How does an antibody grip a patch of β-strands where greasy side chains lie among charges of both signs? It has to cover the hydrophobic groups without stranding the charged ones, and find partners for exposed backbone. That was the problem posed by this site on a DUF2642 domain-containing protein from Bacillaceae.

The target sequence: MTYSFLEEETIYNAMETNSSVSFYVFDHLALGETIITGKTIFIDYNNKHFRLVKDTTEEILYLPFSMISKITK

The starting antibody Fv: VH: QVQLVQSGAEVKKPGASVKVSCRASGYIPKNFQIHWVRQAPGQGLEWMGWSRLKSGTANYTQKFQGRVTLTTDTSINTAYMELSRLRPDDTAVYYCARQNDDIPGPPYLDPWGQGTLVTVSS VL: QSVLTQPPSASGSPGQSVTISCTGTSNDIGDGYVVSWYQHHPGKAPKLMIYEDSKRPSGVPDRFSGSKSGNTASLTVSGLQAEDEADYYCNSYLYLNTYVFGGGTKLTVL

Predicted structure:
């Protein structure tokens, strides 16, 4: 489960189009994969993170690119 | 500016429960998120979990095994941390802290409440 | 979860500089993660001293500085004063709104 350059471009394009997408996120604490669906509102390239607003709860997450294994939609 | 004011010190016996309050005042954005952190005597800071003030959504660490319940009362902008089945090693100062989600940049904890001492003894 | 590694104590004389280290892994401090530092005087709320590795909030003197290299973050306190005597904690925001703290460093001003 590794971050890739293609995932970074997909995150950028989703943000540019204000698109809700599903992120397959590896949770190192739970040692498992989870799916989070939401809209990217900010990309922090210096810290290799992005801000995601979850569709269901409007919770704002700050996720590293490295946790993202797959993006669908 | 946001301020967090916590309830006063508590003395409890093992097996009891304690409920600590954290009242927010000042500017309260819709995504206001409160974290709970404790410090046992002679120990460092230990993160416990968080709740969102407006929705009541909460998450906890595995360590507490369902002993922690985080709730909110939106009518008075107050978050609560309830810890059940208390043990002597739950003696600690319990802090609430706001997650600052200002964009741009990563989140951090600011401000903090003044702390609530919970003493668990026979 | 893992605890970030800090020395248990540090000391310096008034006017000197002290650097406190905070070491973790690529999954909590490494490239792409960010570190905050908190000052904690007993009986008071922890106070944010540094966020985003090296930024100071308003009201924090510029003698407090932060840096990060690899999996190690550093807090440097220059021009030590008596009121700097406190516990110092590093902290990293992981993901899914979770945090990890360092074990803390007791700073003594001699």
């Amino acid at each position: 489960m590794t971050y890739s350059f293609l995932e970074e471009e997909t995150i950028y394009n989703a943000m540019e189009t204000n698109s809700s997408v599903s992120f397959y996120v590896f949770d190192h604490l739970a040692l498992g994969e989870t799916i989070i669906t939401g809209k990217t509102i900010f990309i922090d390239y210096n810290n290799k993170h992005f801000r995601l607003v979850k569709d269901t709860t409007e919770e704002i997450l700050y996720l590293p690119f490295s946790m993202i294994s797959k993006i669908t939609k | 500016q946001v301020q967090l004011v916590q309830s006063g010190a508590e003395v409890k016996k093992p097996g009891a429960s304690v409920k600590v309050s954290c009242r927010a005042s000042g500017y309260i954005p819709k995504n206001f998120q409160i974290h709970w952190v404790r410090q046992a005597p002679g120990q460092g800071l230990e993160w416990m979990g968080w709740s969102r003030l407006k929705s009541g959504t909460a998450n906890y660490t595995q360590k507490f095994q369902g002993r922690v319940t985080l709730t909110t009362d939106t009518s008075i902008n107050t978050a609560y941390m309830e810890l059940s089945r208390l043990r002597p090693d739950d003696t600690a100062v319990y802090y609430c802290a706001r997650q600052n989600d200002d964009i741009p940049g990563p989140p951090y904890l600011d401000p903090w409440g003044q702390g609530t001492l919970v003493t668990v003894s026979s | 979860q893992s605890v970030l590694t800090q020395p248990p104590s540090a000391s310096g004389s008034p006017g000197q500089s002290v650097t406190i280290s905070c070491t973790g892994t690529s999954n909590d401090i490494g490239d792409g993660y960010v570190v905050s530092w908190y000052q904690h005087h007993p009986g008071k709320a922890p106070k944010l001293m540094i966020y985003e590795d090296s930024k100071r909030p308003s009201g924090v003197p510029d003698r407090f500085s932060g840096s990060k290299s690899g999996n190690t973050a550093s807090l440097t306190v220059s021009g030590l004063q008596a009121e700097d005597e406190a516990d110092y904690y590093c902290n990293s925001y992981l993901y899914l709104n979770t945090y990890v703290f360092g074990g803390g460093t007791k700073l003594t001003v001699l």

All structures and binding changes here were computed from predicted interfaces, not measured. Numbering runs sequentially along each chain. Antibody residues are marked heavy or light, and unmarked residues are the target's. Each round began from the best design so far, called the reference.

## Round 1: Light 31 and 96

With light D31→E/L96→G, computed binding held about level. Light D31 had formed a salt bridge with K48, which the longer glutamate failed to keep despite having the same charge. Light L96 had only brushed the target, as did the glycine. Nearby, light Y95 traded backbone hydrogen bonds for packing against V25 and L63, perhaps offsetting the loss. Neither swap was kept.

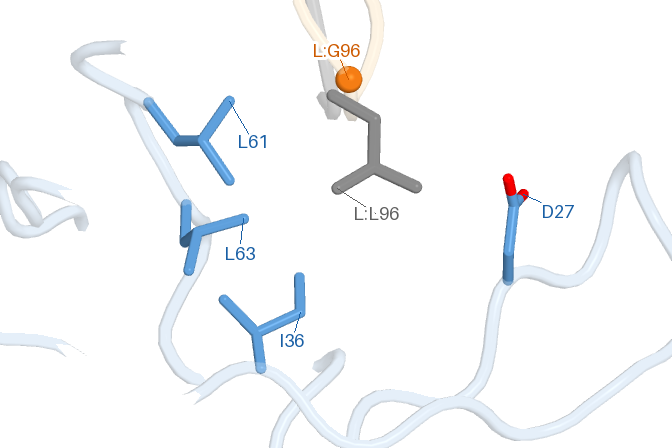
Light L96→G is shown near D27, I36, L61 and L63, with the old side chain gray, the new one orange and target residues blue. Dashes in these pictures mark polar contacts in a single prediction; the text goes by what most predictions agree on, which may be fewer bonds.

## Round 2: Heavy 102 and 106

Heavy D102→K/P106→V came out behind in the prediction and was dropped. Heavy P106 had rested against Y62, while heavy D102 had no stable partner. The variant could not be placed reliably, so the cause remained open: either reversing a charge or removing a rigid proline might have unsettled CDR-H3.

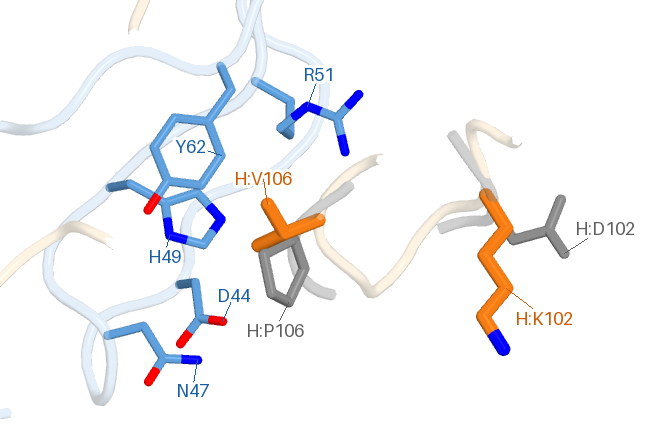
Heavy D102→K/P106→V is shown with D44, N47, H49, R51 and Y62.

## Round 3: Light 33 and 97

After light Y33→F/N97→F, predicted affinity decreased sharply, and the reference stood. Light Y33 had lain against P64, and light N97 had hydrogen-bonded to E59 and the backbone of I60. A phenylalanine side chain cannot make those bonds. That offered a plausible explanation, but with two swaps and no trustworthy structure it remained a guess.

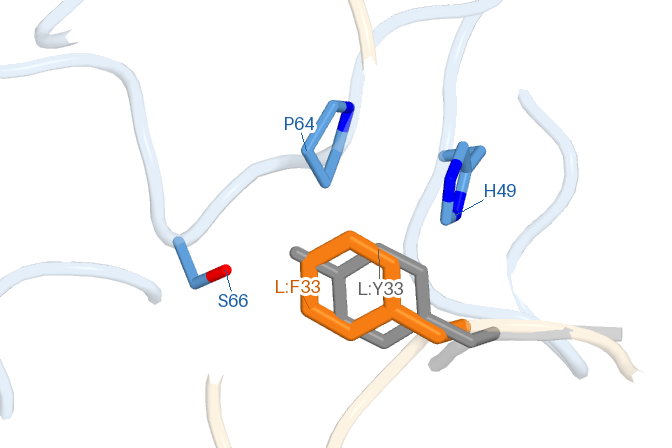
Light Y33→F appears beside H49, P64 and S66.

## Round 4: Heavy 101 and 107

Heavy D101→I/P107→W made the modelled interaction much weaker and was discarded. The pair removed the acid that bridged to R51 and put a bulky indole where proline had met Y62. Lost charge pairing or crowding could have been responsible, though no dependable binding geometry emerged to tell them apart.

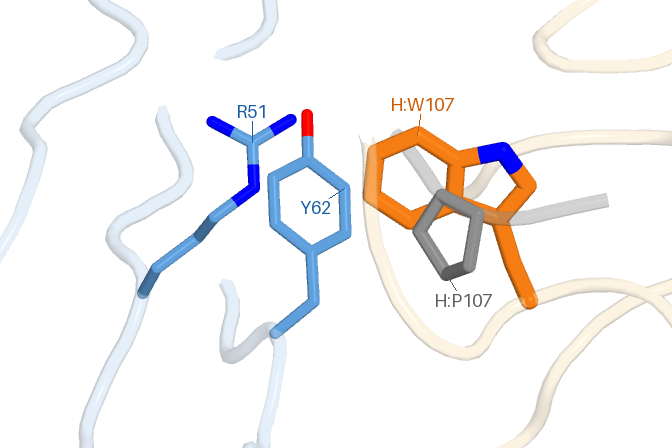
Heavy P107→W is drawn with R51 and Y62.

## Round 5: Heavy 52 and light 31

Heavy R52→F/light D31→I left predicted affinity essentially unchanged, so the reference stayed. The arginine had leaned on E59; phenylalanine reached both E58 and E59, and heavy K30 gained a salt bridge with E58. Meanwhile, light I31 gave up the bridge to K48. A gain on one chain may have cancelled a loss on the other.

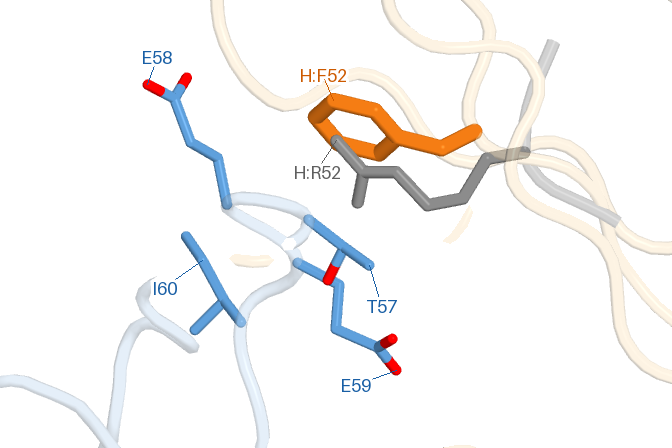
Heavy R52→F is shown alongside T57, E58, E59 and I60.

## Round 6: Heavy 103 and light 27

For heavy I103→L/light N27→T, the prediction was roughly a tie, and the pair was set aside. Leucine settled against F42 and R51, where isoleucine had merely grazed R51. Threonine preserved the asparagine's contact with H28. The added packing therefore brought no evident net benefit.

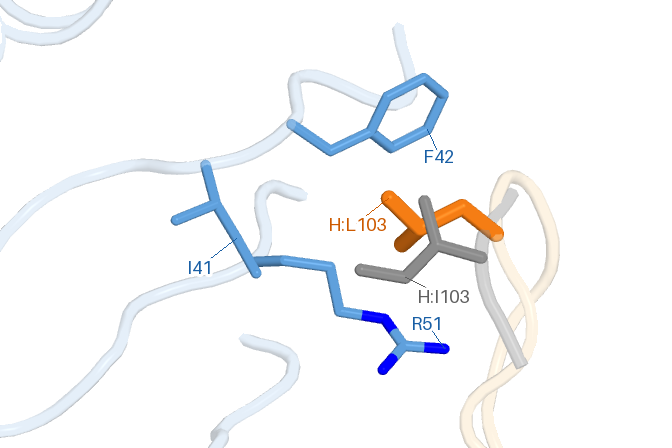
Heavy I103→L appears with I41, F42 and R51.

## Round 7: Heavy 104

On its own, heavy P104→I sent computed binding down, and the proline stayed. Its ring had sat against F42, a common pairing between proline and an aromatic side chain. The variant's placement was uncertain, but the result suggested that hydrophobicity alone could not replace proline's shape or its restraint on the loop.

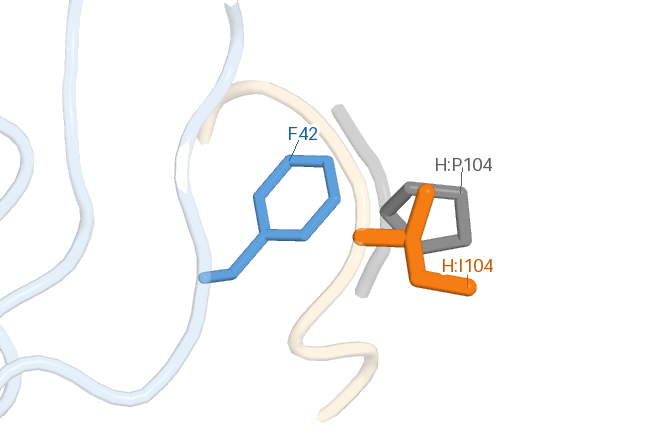
Heavy P104→I is drawn next to F42.

## Round 8: Heavy 52

Heavy R52→M came out ahead in the prediction and became the reference. Methionine lay against E59 just as arginine had, while heavy K30 formed a salt bridge with E58 and heavy D101 reached I60. The arginine had made no salt bridge despite its acidic neighbors, so a neutral, flexible chain may have supplied the packing at a lower cost in shed water. The E58 bridge had also appeared in the variant carrying phenylalanine here.

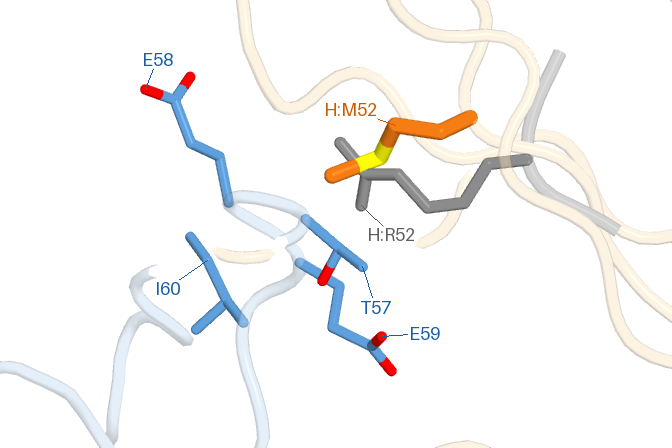
Heavy R52→M is shown with T57, E58, E59 and I60.

## Round 9: Light 33 and 93

With light Y33→H/Y93→I, predicted affinity increased, and both swaps were carried forward. In the current reference, light Y33 had no persistent contact; histidine skimmed N47, Y62, P64 and M67. Light I93 still pressed against Y62 but lost the tyrosine's hydrogen bond to its backbone.

Elsewhere, heavy I103 met I41 and light V34 met N47, although heavy T57 lost its contact. The smaller side chains may have let the loops settle differently, but neither swap could be credited alone.

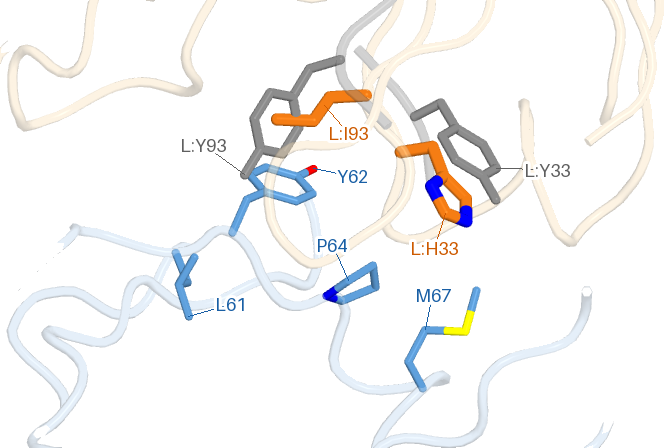
Light Y33→H/Y93→I appears among L61, Y62, P64 and M67.

## Round 10: Light 95 and 97

Light Y95→W/N97→A fell far behind in the prediction and was abandoned. Light Y95 had hydrogen-bonded to D27 and lain against P64 and M67. Light N97 had bonded to the backbone of I60 and Y62, which alanine's methyl group cannot do. No reliable complex was obtained. Both replacements of this asparagine had now accompanied large losses, suggesting that its amide mattered, although neither was tested alone.

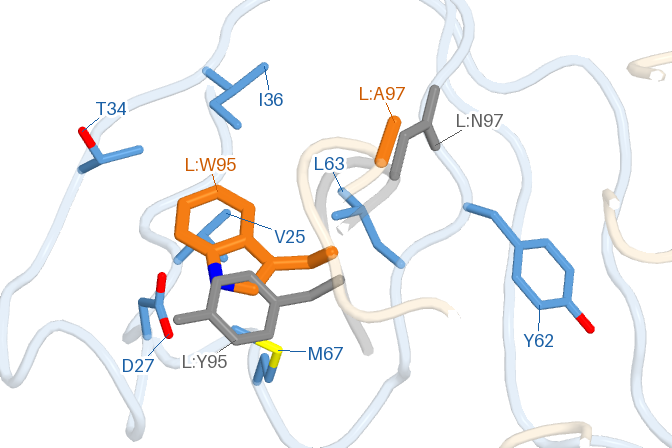
Light Y95→W/N97→A is shown with V25, D27, T34, I36, Y62, L63 and M67.

## Round 11: Heavy 103 and 104

Under heavy I103→E/P104→A, the modelled interaction got weaker, leaving the reference in place. Together, isoleucine and proline had covered I41 and F42, whereas their replacements made only glancing contacts. The glutamate formed no salt bridge with nearby R51. The loop apparently surrendered hydrophobic packing, and a new hydrogen bond from heavy Q33 to the I60 backbone did not make up for it.

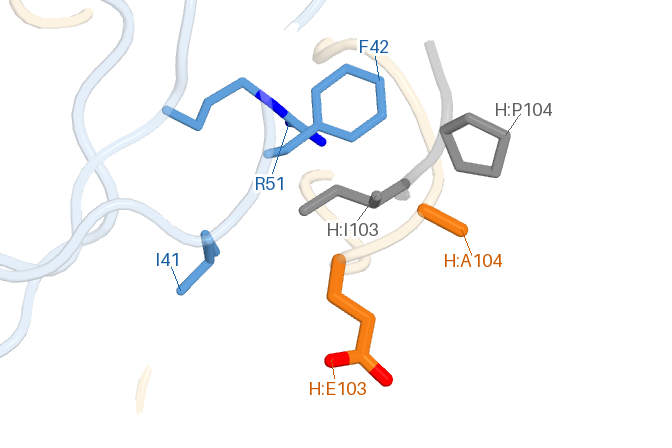
Heavy I103→E/P104→A is drawn beside I41, F42 and R51.

## Round 12: Heavy 103 and light 95

Next came heavy I103→L/light Y95→H, and computed binding went down, so neither was retained. Leucine covered I41 and F42 as isoleucine had. Histidine kept the hydrogen bond to D27 and the contact with M67, but lost packing against D27 and P64. Light I93 also slipped from Y62, and light L96 from L61, pointing tentatively to a looser CDR-L3.

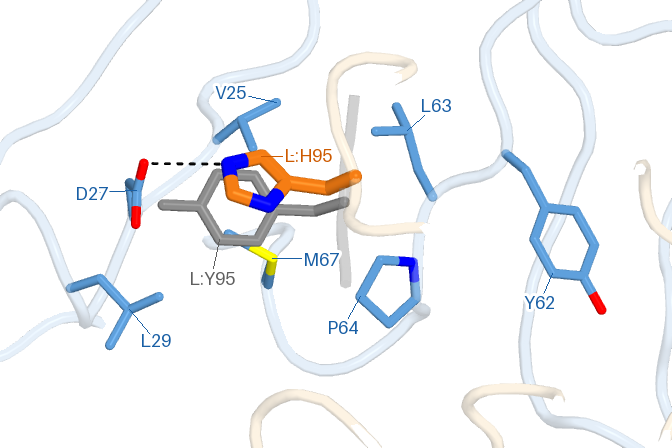
Light Y95→H appears with V25, D27, L29, Y62, L63, P64 and M67.

## Round 13: Heavy 105 and light 95

Heavy G105→T/light Y95→V made the modelled interaction stronger, and this design took over as the reference. Valine lost the hydrogen bond to D27 yet stayed against D27, P64 and M67. Set beside the histidine result, that suggested packing mattered more here than the bond.

Threonine kept glycine's backbone hydrogen bond to R51, and heavy P104 added its own. Heavy P106 also reached H49, and light N27 reached M67. Either swap, or both, could have produced the gain.

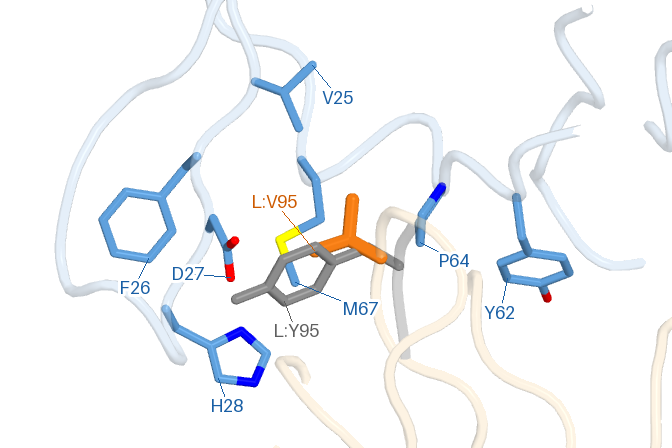
Light Y95→V is shown with V25, F26, D27, H28, Y62, P64 and M67.

## Round 14: Heavy 106 and light 96

With heavy P106→D/light L96→K, predicted affinity decreased, and the pair was dropped. Aspartate replaced proline's packing against H49 with a hydrogen bond, but brought a negative charge close to D44. Lysine gained a salt bridge with D27 and a hydrogen bond to T34, while losing leucine's contacts with L61 and L63. Repulsion and lost hydrophobic cover probably outweighed the new polar bonds.

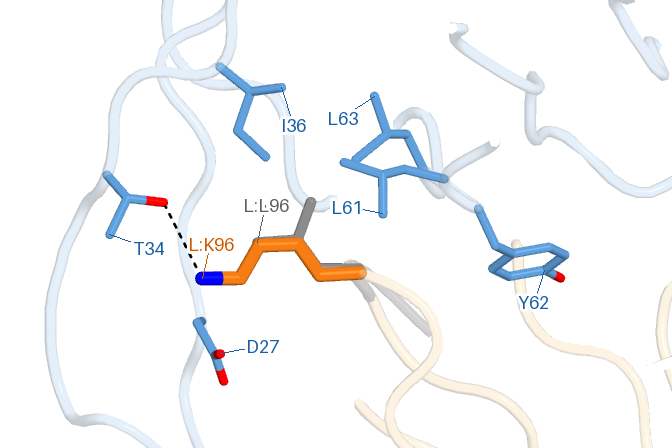
Light L96→K is drawn among D27, T34, I36, L61, Y62 and L63.

## Round 15: Heavy 107 and light 98

Heavy P107→V/light T98→I made little difference to computed binding, and the reference remained. Valine took over proline's contact with Y62, and isoleucine took over threonine's with L29. Elsewhere, contacts were both gained and lost, consistent with an even exchange.

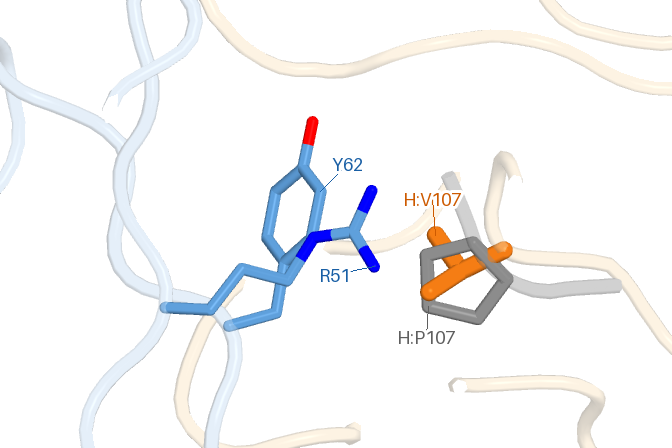
Heavy P107→V appears beside R51 and Y62.

## What the predictions favored

The best design came from round 13. Carrying heavy R52→M/G105→T and light Y33→H/Y93→I/Y95→V, it finished far ahead of the start in the prediction, with a confidently modelled interface.

Its sequence: VH: QVQLVQSGAEVKKPGASVKVSCRASGYIPKNFQIHWVRQAPGQGLEWMGWSMLKSGTANYTQKFQGRVTLTTDTSINTAYMELSRLRPDDTAVYYCARQNDDIPTPPYLDPWGQGTLVTVSS VL: QSVLTQPPSASGSPGQSVTISCTGTSNDIGDGHVVSWYQHHPGKAPKLMIYEDSKRPSGVPDRFSGSKSGNTASLTVSGLQAEDEADYYCNSILVLNTYVFGGGTKLTVL

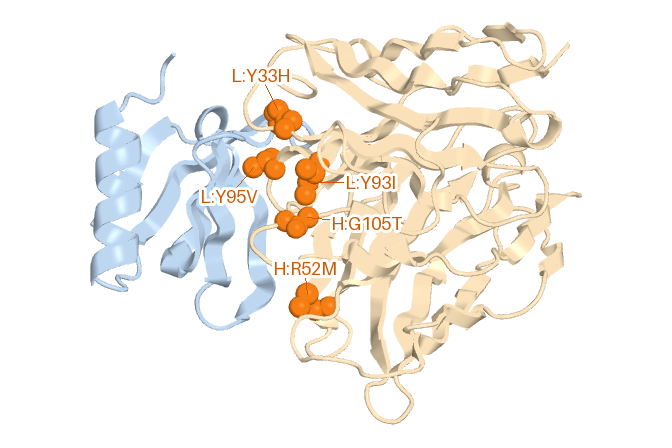
The whole final complex is shown with the target pale blue, the binder pale orange and side chains that differ from the start as orange spheres.

On the heavy chain, the predictions favored a hydrophobic residue at heavy 103 and proline at heavy 104 to cover I41 and F42. Next door, R51 was held by the acid of heavy D101 and the backbone of heavy P104 and heavy T105. Neutral methionine suited heavy 52, with heavy K30 pairing with E58, and both variants lacking proline at heavy 106 lost ground.

On the light chain, they favored compact hydrophobic side chains: isoleucine at light 93 against Y62, valine at light 95 against P64 and M67, and leucine at light 96 against I36, L61 and L63. Beside these, the amide of light N97 satisfied exposed target backbone.

Because most swaps came in pairs, these preferences remained partly inferred. The predictions argued against removing that amide or the acid facing R51, putting a bulky ring at heavy 107, adding an acid near D44, or trading hydrophobic cover for charge, even when a new salt bridge came with it.